Side-chain replacements in a minibinder against Pseudomonas YeeA

The target is YeeA, the methylase subunit of a type II restriction enzyme from Pseudomonas; the sequence used may represent a single domain.

Target sequence: MNAVEIESAISDLALQSFDAAEFPFTFLAAFGNKDTTLKRLRAGNNNASDVPGGVLLRSNIHIAACEPGTVGETLNVLRASPATTKAKAKFILATDGQTLGSVRKPLKHRNG

Starting binder, 86 residues: SELVKRFDRLAVKMNKAIQEPEVPLSLNEAMMAFNKVVMSSSSLSEKNKKKFRHEFKVFGMYLLLSKVSKKRKRESLKKIRSILAQ

Structure prediction before any mutation:
Amino acid sequence: MNAVEIESAISDLALQSFDAAEFPFTFLAAFGNKDTTLKRLRAGNNNASDVPGGVLLRSNIHIAACEPGTVGETLNVLRASPATTKAKAKFILATDGQTLGSVRKPLKHRNG
Amino acid sequence: SELVKRFDRLAVKMNKAIQEPEVPLSLNEAMMAFNKVVMSSSSLSEKNKKKFRHEFKVFGMYLLLSKVSKKRKRESLKKIRSILAQ
């Protein structure tokens, strides 16, 4: 996807009703991940997340949709997750649909 | 306004995150705290609180997306500020 398509997809994602089961995949699609990658993650294949409701894309992001008001706690769980470190995720993202928390760790090229 | 003053102080850190590769936990904590302040405010209409919530989520996602240009990220911040100034 080019930059204009990504911006449109993110705006649309933010406008629609929050779907906790689908949000991680819609976000990853907006970043340009292939449909086959997303299909495997949906089926639980190649998703090494150790967090309930989590989706982990290796060398990329550990993302979780969470219960209302628990974004901060969920970010801390994602940061501390052994799966985040093992998969070398650069980003973590948590959201309950109302607020969003995100972290990028550039110094060691690992989330931790 | 107080919301705009608080936003401008936070915007120093948000602009730094646009220019640099790091989005630290401390910035995230500050953004989440500011969101609570806005949503609890009596100085902003419910319509504008809804617009703020939408645009602030968009900006938070843009910070992780390298294909979204720095210019567009800064424009997103300007849009948020405009909402708060109403």
């Amino acid at each position: 996807m080019n930059a204009v398509e990504i911006e449109s997809a993110i705006s649309d994602l933010a406008l629609q009703s929050f779907d906790a089961a689908e949000f991680p995949f819609t976000f990853l699609a907006a970043f340009g991940n292939k449909d086959t990658t997303l299909k495997r993650l949906r089926a639980g294949n190649n998703n090494a997340s150790d967090v309930p409701g989590g989706v982990l894309l290796r060398s990329n992001i550990h993302i979780a949709a969470c219960e209302p008001g628990t974004v901060g706690e969920t970010l801390n769980v994602l940061r501390a997750s052994p799966a985040t470190t093992k998969a070398k995720a650069k980003f973590i993202l948590a959201t309950d649909g109302q607020t969003l928390g995100s972290v990028r760790k550039p110094l060691k090229h690992r989330n931790g | 306004s107080e919301l705009v003053k608080r936003f401008d102080r936070l915007a120093v850190k948000m602009n730094k995150a646009i220019q640099e590769p790091e989005v630290p936990l401390s910035l995230n904590e500050a953004m989440m705290a500011f969101n609570k302040v806005v949503m609890s405010s009596s100085s902003l209409s419910e319509k504008n609180k809804k617009k703020f919530r939408h645009e602030f989520k968009v900006f938070g996602m843009y910070l992780l997306l390298s294909k979204v240009s720095k210019k567009r990220k800064r424009e997103s911040l300007k849009k948020i500020r405009s909402i708060l100034a109403q």

The site combines target helices bearing E7, I10, A14, F23, F27, F31, V71 and R79 with strands and loops between F91 and L107. All structures and binding outcomes described here are computed rather than measured. Each candidate is made from, and compared with, the best design so far, called the parent.

(1) In H54F+M61E, both replacements lie in helix 3, where H54 touches target S11, A14 and L15, and M61 rests on target I10, F23, F27 and L100. With these changes, the complex is predicted to form far less readily. No reliable pose emerges. Placing a carboxylate among hydrophobic side chains is the likely cost, although F54 may contribute.

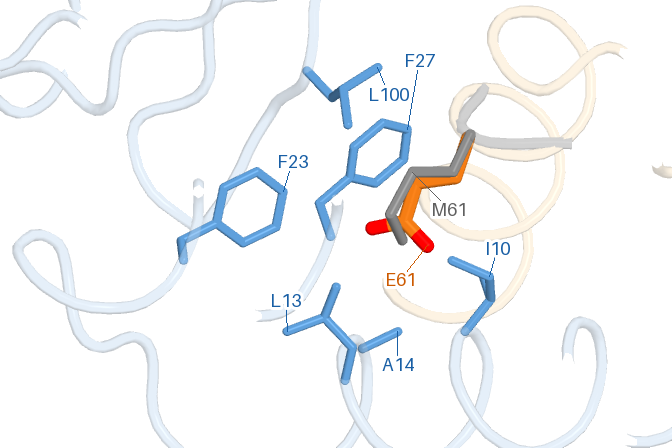
M61E laid onto the parent's pose, with the old side chain gray, the new one orange and target residues, including I10, F23, F27 and L100, blue. Each close-up shows one of several predicted models, with close polar atoms joined by dashes; the text follows the consensus of the predictions, so the two can differ.

(2) E22V+K57R+R72I alters a loop contact with target P106, a hydrogen bond from helix 3 to the target G97 backbone, and a salt bridge from helix 4 to target E7, respectively. When these replacements enter the binder, predicted affinity falls. The new contacts are uncertain, but isoleucine cannot form the salt bridge, which may explain part of the loss.

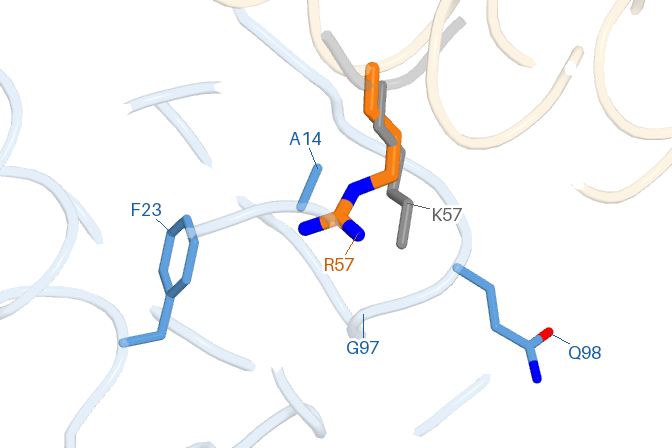
K57R with target A14, F23, G97 and Q98.

(3) P21I+Y62Q+L64Y replaces a loop proline touching target R104 and P106, and two helix 3 residues: Y62, against target E7 and I10, and L64, against target F91, L93 and S102. Under these replacements, the modelled interface becomes much weaker. The binder cannot be placed with confidence. Tyrosine may crowd the target strands, and glutamine may cover target I10 less well than a ring.

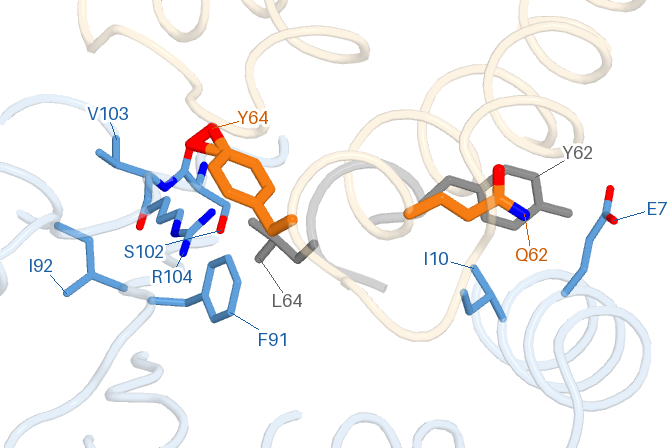
L64Y and Y62Q with target E7, I10, F91 and S102.

(4) N28L+Y62F+R72K changes N28 in helix 2, which touches target L75 and G101 and hydrogen-bonds to the target S102 backbone, along with two residues that meet target E7. If the binder undergoes these changes, the complex is expected to form far less readily. Its geometry is unresolved. Leucine cannot supply the amide's hydrogen bond, and the shorter lysine may reach target E7 poorly.

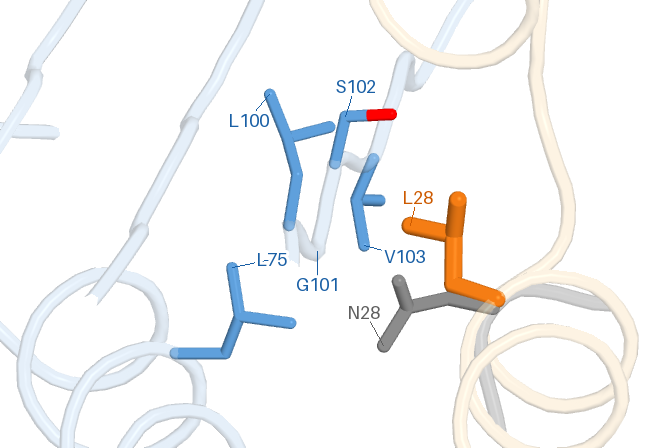
N28L laid onto the parent's pose, with target L75, G101 and S102.

(5) L64A+L65F acts at the end of helix 3, where L64 meets target F91 and L93 and the adjoining loop residue L65 meets target I10 and F31. With this pair in the binder, computed affinity falls. No dependable pose shows why; alanine may leave a hydrophobic gap, or phenylalanine may be too bulky.

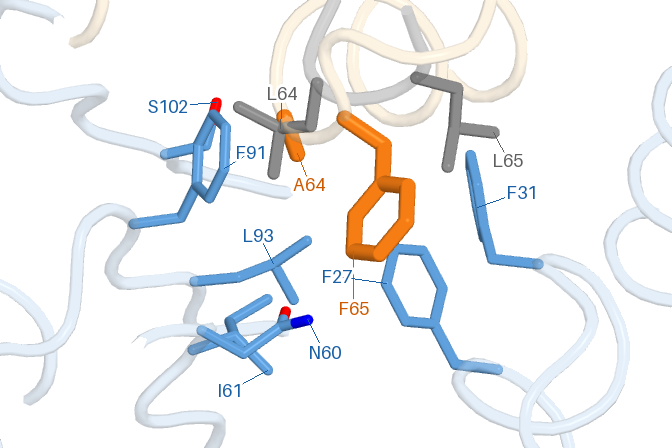
L64A and L65F with target F27, F31, F91 and L93.

(6) E22D+N28M shortens the acidic residue beside target P106 and replaces the amide bonded to the target S102 backbone. The predicted interface becomes much weaker, with no well-defined arrangement. As in candidate 4, a nonpolar residue at binder position 28 accompanies a large loss, suggesting that the hydrogen bond matters, though neither candidate isolates it.

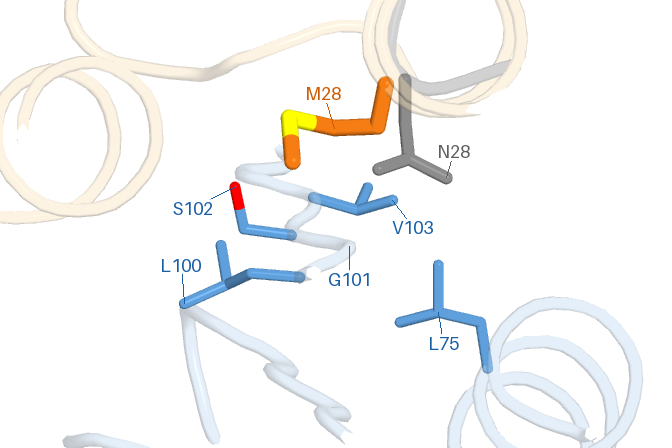
N28M laid onto the parent's pose, with target L75, G101 and S102.

(7) P24W replaces a loop proline that only grazes target V103 and R104. If the binder takes this replacement, the complex is predicted to form less readily. The pose is uncertain, and the old contacts explain little. Proline may shape the loop so that neighboring binder V23 can pair its backbone with target R104, or tryptophan may simply not fit.

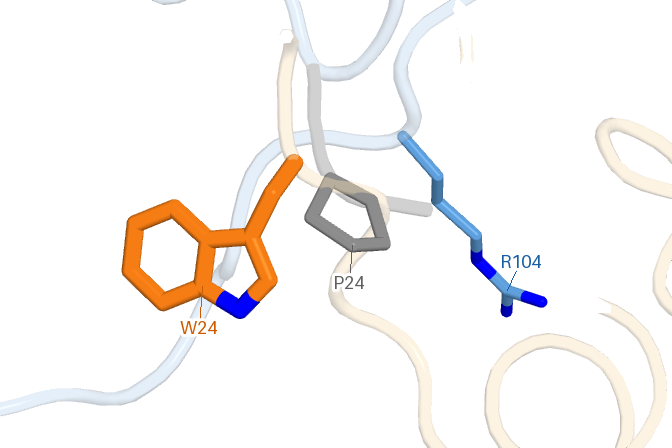
P24W with target R104.

(8) K57F replaces the helix 3 lysine that hydrogen-bonds to the target G97 backbone. When phenylalanine is put here, predicted affinity rises, and this candidate becomes the parent. The ring contacts target A14, F23, T95, G97, Q98, T99 and L100. Elsewhere, binder M32 reaches target G72 and binder G60 gains a backbone hydrogen bond to target S102, while binder E22 leaves target P106. Filling a partly hydrophobic recess between the target's helices and strands probably outweighs the lost polar bond.

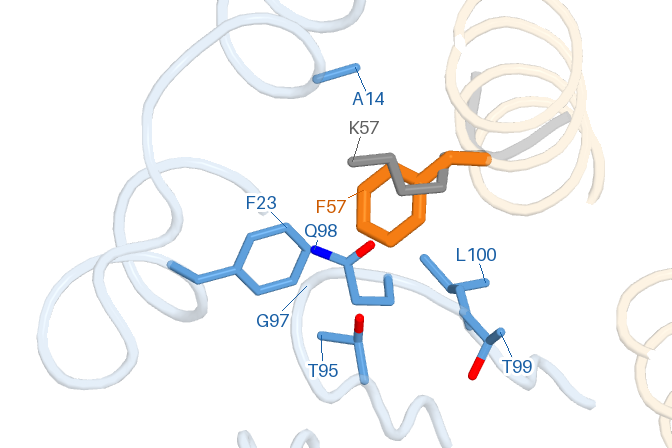
K57F with target A14, F23, T95 and G97 through L100.

(9) E22D+R53E+G60S changes E22, now barely in reach of target R104 and K108, and two helix 3 residues: R53, hydrogen-bonded to target Q98, and G60, bonded through its backbone to target S102. The modelled interface becomes neither clearly stronger nor weaker, and the parent is kept. D22, E53 and S60 touch target P106, Q98 and L100, respectively. The added packing may offset the loss of both hydrogen bonds and of another between binder P21 and target R104.

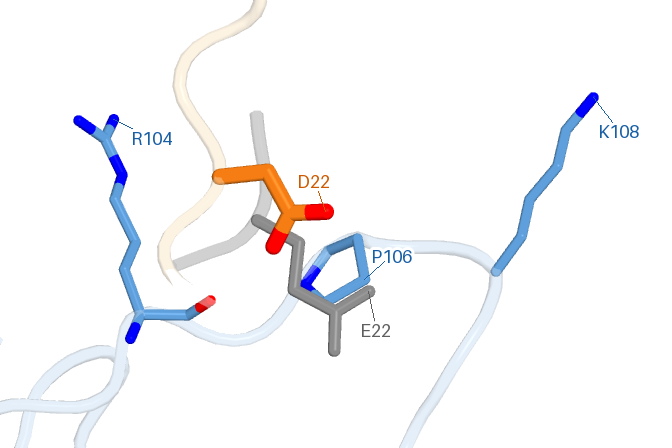
E22D with target R104, P106 and K108.

(10) M32V+R53N+L64N alters a helix 2 contact with target V71 and G72, the bond to target Q98, and the leucine set against target F27, F91, L93 and S102. After these changes, the complex is expected to form far less readily. No trustworthy pose results. An amide probably suits the hydrophobic surroundings of binder position 64 poorly, though the other two shortened side chains could also matter.

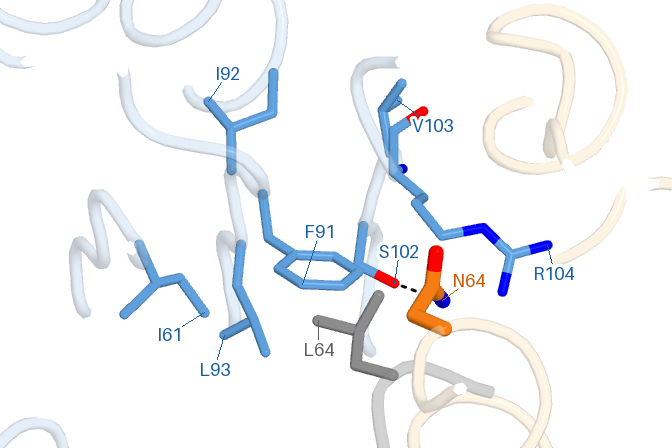
L64N with target F91, L93 and S102.

(11) V58H replaces a helix 3 valine touching target I10. With histidine in place, computed affinity roughly holds, and the parent stays. H58 contacts target I10, S11 and A14 and hydrogen-bonds to that serine. Binder helix 2 gains contacts with target T99 but loses those with target L75 and G72, so the gains and losses may cancel.

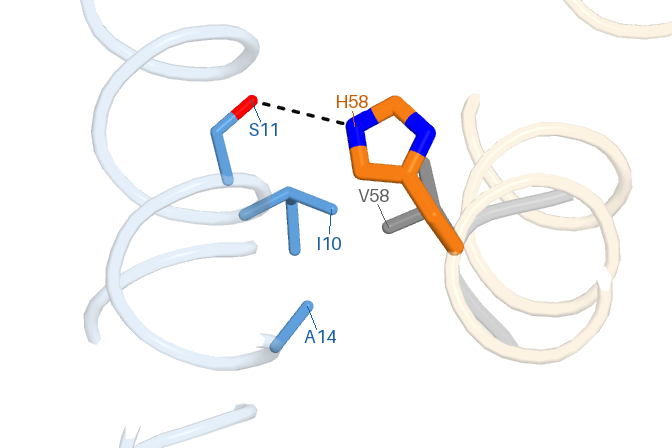
V58H with target I10, S11 and A14.

(12) V23A trims a loop valine that lies against target V103 and R104 and shares a backbone-to-backbone hydrogen bond with the latter. Under this replacement, the predicted interface becomes weaker. A23 only brushes target R104, and the backbone bond disappears, as does that between binder G60 and target S102. New contacts with target E7 and A14 do not compensate. The branched side chain probably holds the loop in register with the target strand.

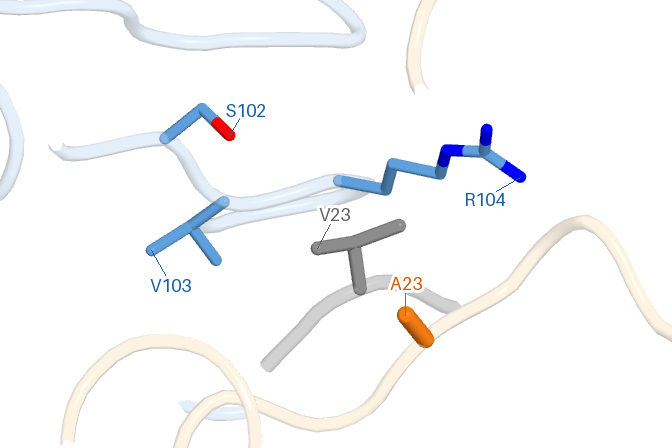
V23A with target S102, V103 and R104.

(13) P21G+N35E replaces the loop proline whose backbone bonds to target R104 and a helix 2 asparagine resting on target T99. If the binder undergoes both changes, the complex is predicted to form more readily, and this candidate becomes the parent. G21 keeps the backbone bond, E35 adds a hydrogen bond to target T99, and binder M32 trades target G72 for T99; contacts with target L75 lapse. The new bond or a more adaptable loop could be responsible.

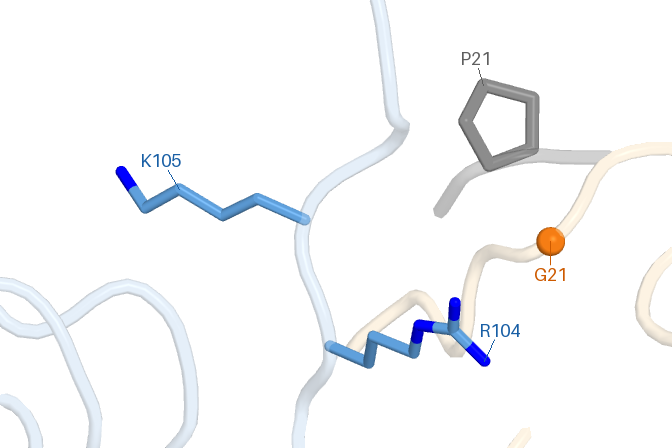
P21G with target R104 and K105.

(14) L25D+R53T+R72Y changes the helix 2 leucine lying on target R79 and V103, and the arginines bonded to target Q98 and E7. When these replacements are introduced, predicted affinity falls sharply. D25 forms a salt bridge with target R79, but neither it nor binder V23 now covers target V103. T53 and Y72 still touch their partners, without the hydrogen bond and salt bridge. One new ion pair apparently cannot repay these combined losses.

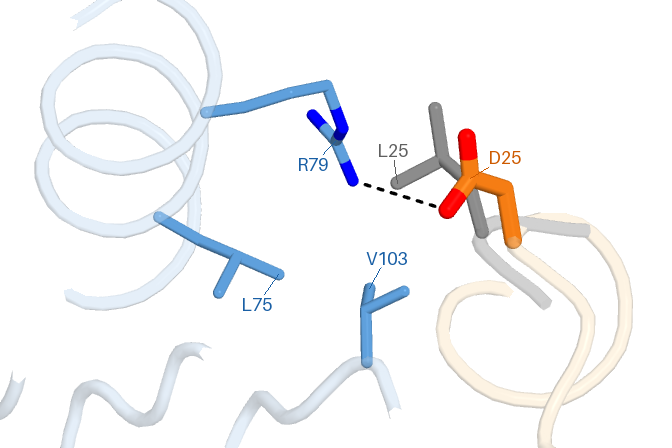
L25D with target L75, R79 and V103.

(15) V37A+Y62F+L65S involves V37 in helix 2, which has no persistent target contact; Y62, which touches target E7 and I10 and bonds to the E7 backbone; and L65, which meets target I10 and F31. Under these replacements, the modelled interface becomes stronger, and all three pass into the new parent. A37 stays off the interface, F62 keeps the ring's packing, and S65 touches only target F31. Binder M61 trades target F23 for A14, and binder F57 loses target T95. The tyrosine hydroxyl seems dispensable, but the contacts do not explain the gain.

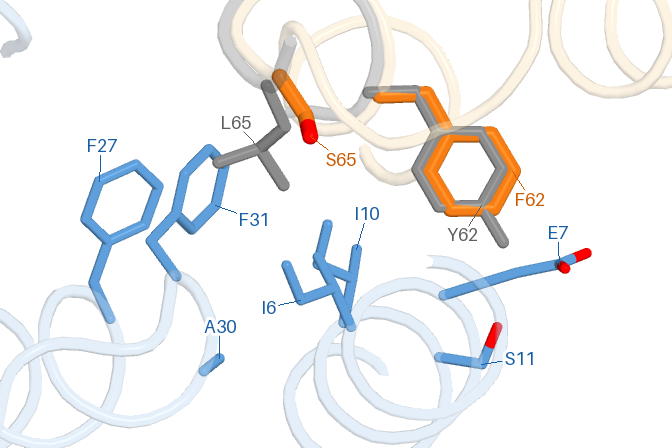
L65S and Y62F with target E7, I10 and F31.

(16) K16P+E35A+F57K changes a helix 1 lysine with no lasting target contact, the glutamate bonded to target T99, and the ring lodged against target F23 and G97 through L100. With these changes, the complex is expected to form far less readily. The binder has no reliable placement. Reversing the gain of candidate 8 probably contributes, while alanine cannot keep the side-chain hydrogen bond and proline may disrupt helix 1.

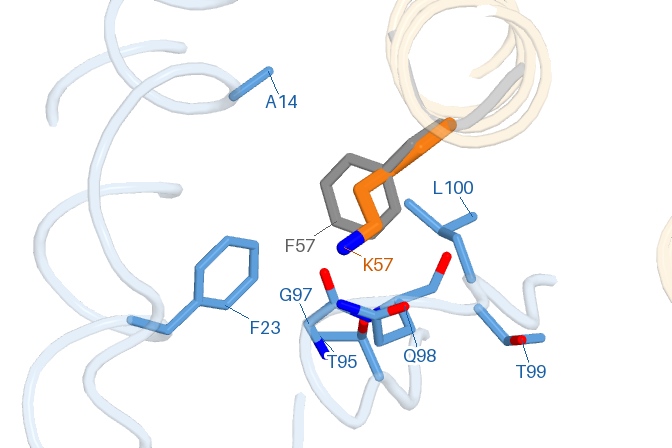
F57K laid onto the parent's pose, with target F23, T95 and G97 through L100.

(17) H54T replaces the helix 3 histidine lying against target A14 and L15. When threonine is put here, predicted affinity is about unchanged, and the parent is retained. T54 scarcely reaches either residue, while binder F57 regains target T95. The histidine's contacts therefore seem to contribute little, or to be easily offset.

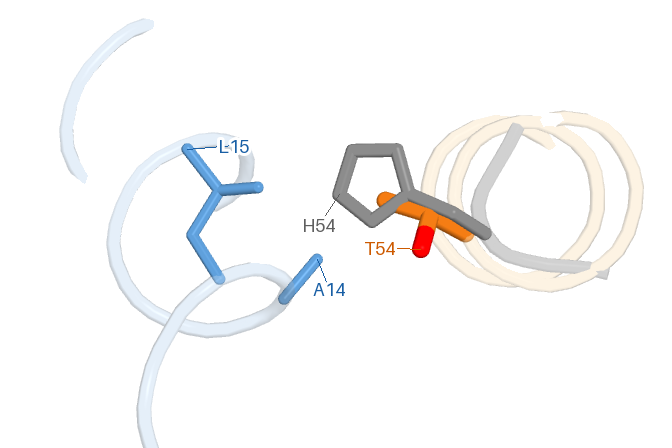
H54T with target A14 and L15.

The best design is candidate 15, which carries P21G+N35E+V37A+K57F+Y62F+L65S. It is predicted to bind far better than the starting binder, and its interface is modelled with confidence.

Final binder: SELVKRFDRLAVKMNKAIQEGEVPLSLNEAMMAFEKAVMSSSSLSEKNKKKFRHEFFVFGMFLLSSKVSKKRKRESLKKIRSILAQ

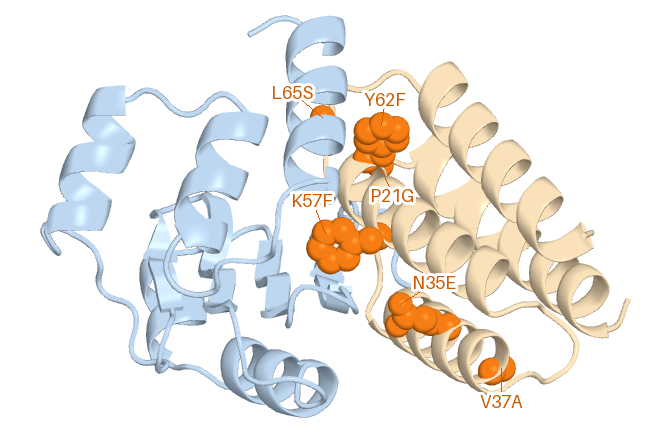
The final complex, with the target pale blue, the binder pale orange and side chains that differ from the start shown as orange spheres.

Against this target, the predictions favor a hydrophobic face on binder helix 3: an aromatic F57 by target F23 and L100, nonpolar M61 and F62 over target I10, and a medium-sized aliphatic L64 against target F91 and L93. They also favor branched V23 and nonpolar L25 beside target V103, with P24 between them. The preferences for binder F57, V23 and P24 rest on single replacements; the others are inferred from combinations.

Around this core, the favored polar groups are the binder N28 amide at the target S102 backbone, the binder E35 carboxylate at target T99, and binder R72 paired with target E7. Binder positions 22, 53, 54, 58 and 60 tolerate some change, and small residues are accommodated at 21 and 65. The predictions argue against trimming binder V23 and, less directly, against a charge at 25 or 61, a nonpolar residue at 28, a small, polar or bulky residue at 64, and giving up arginine at 72.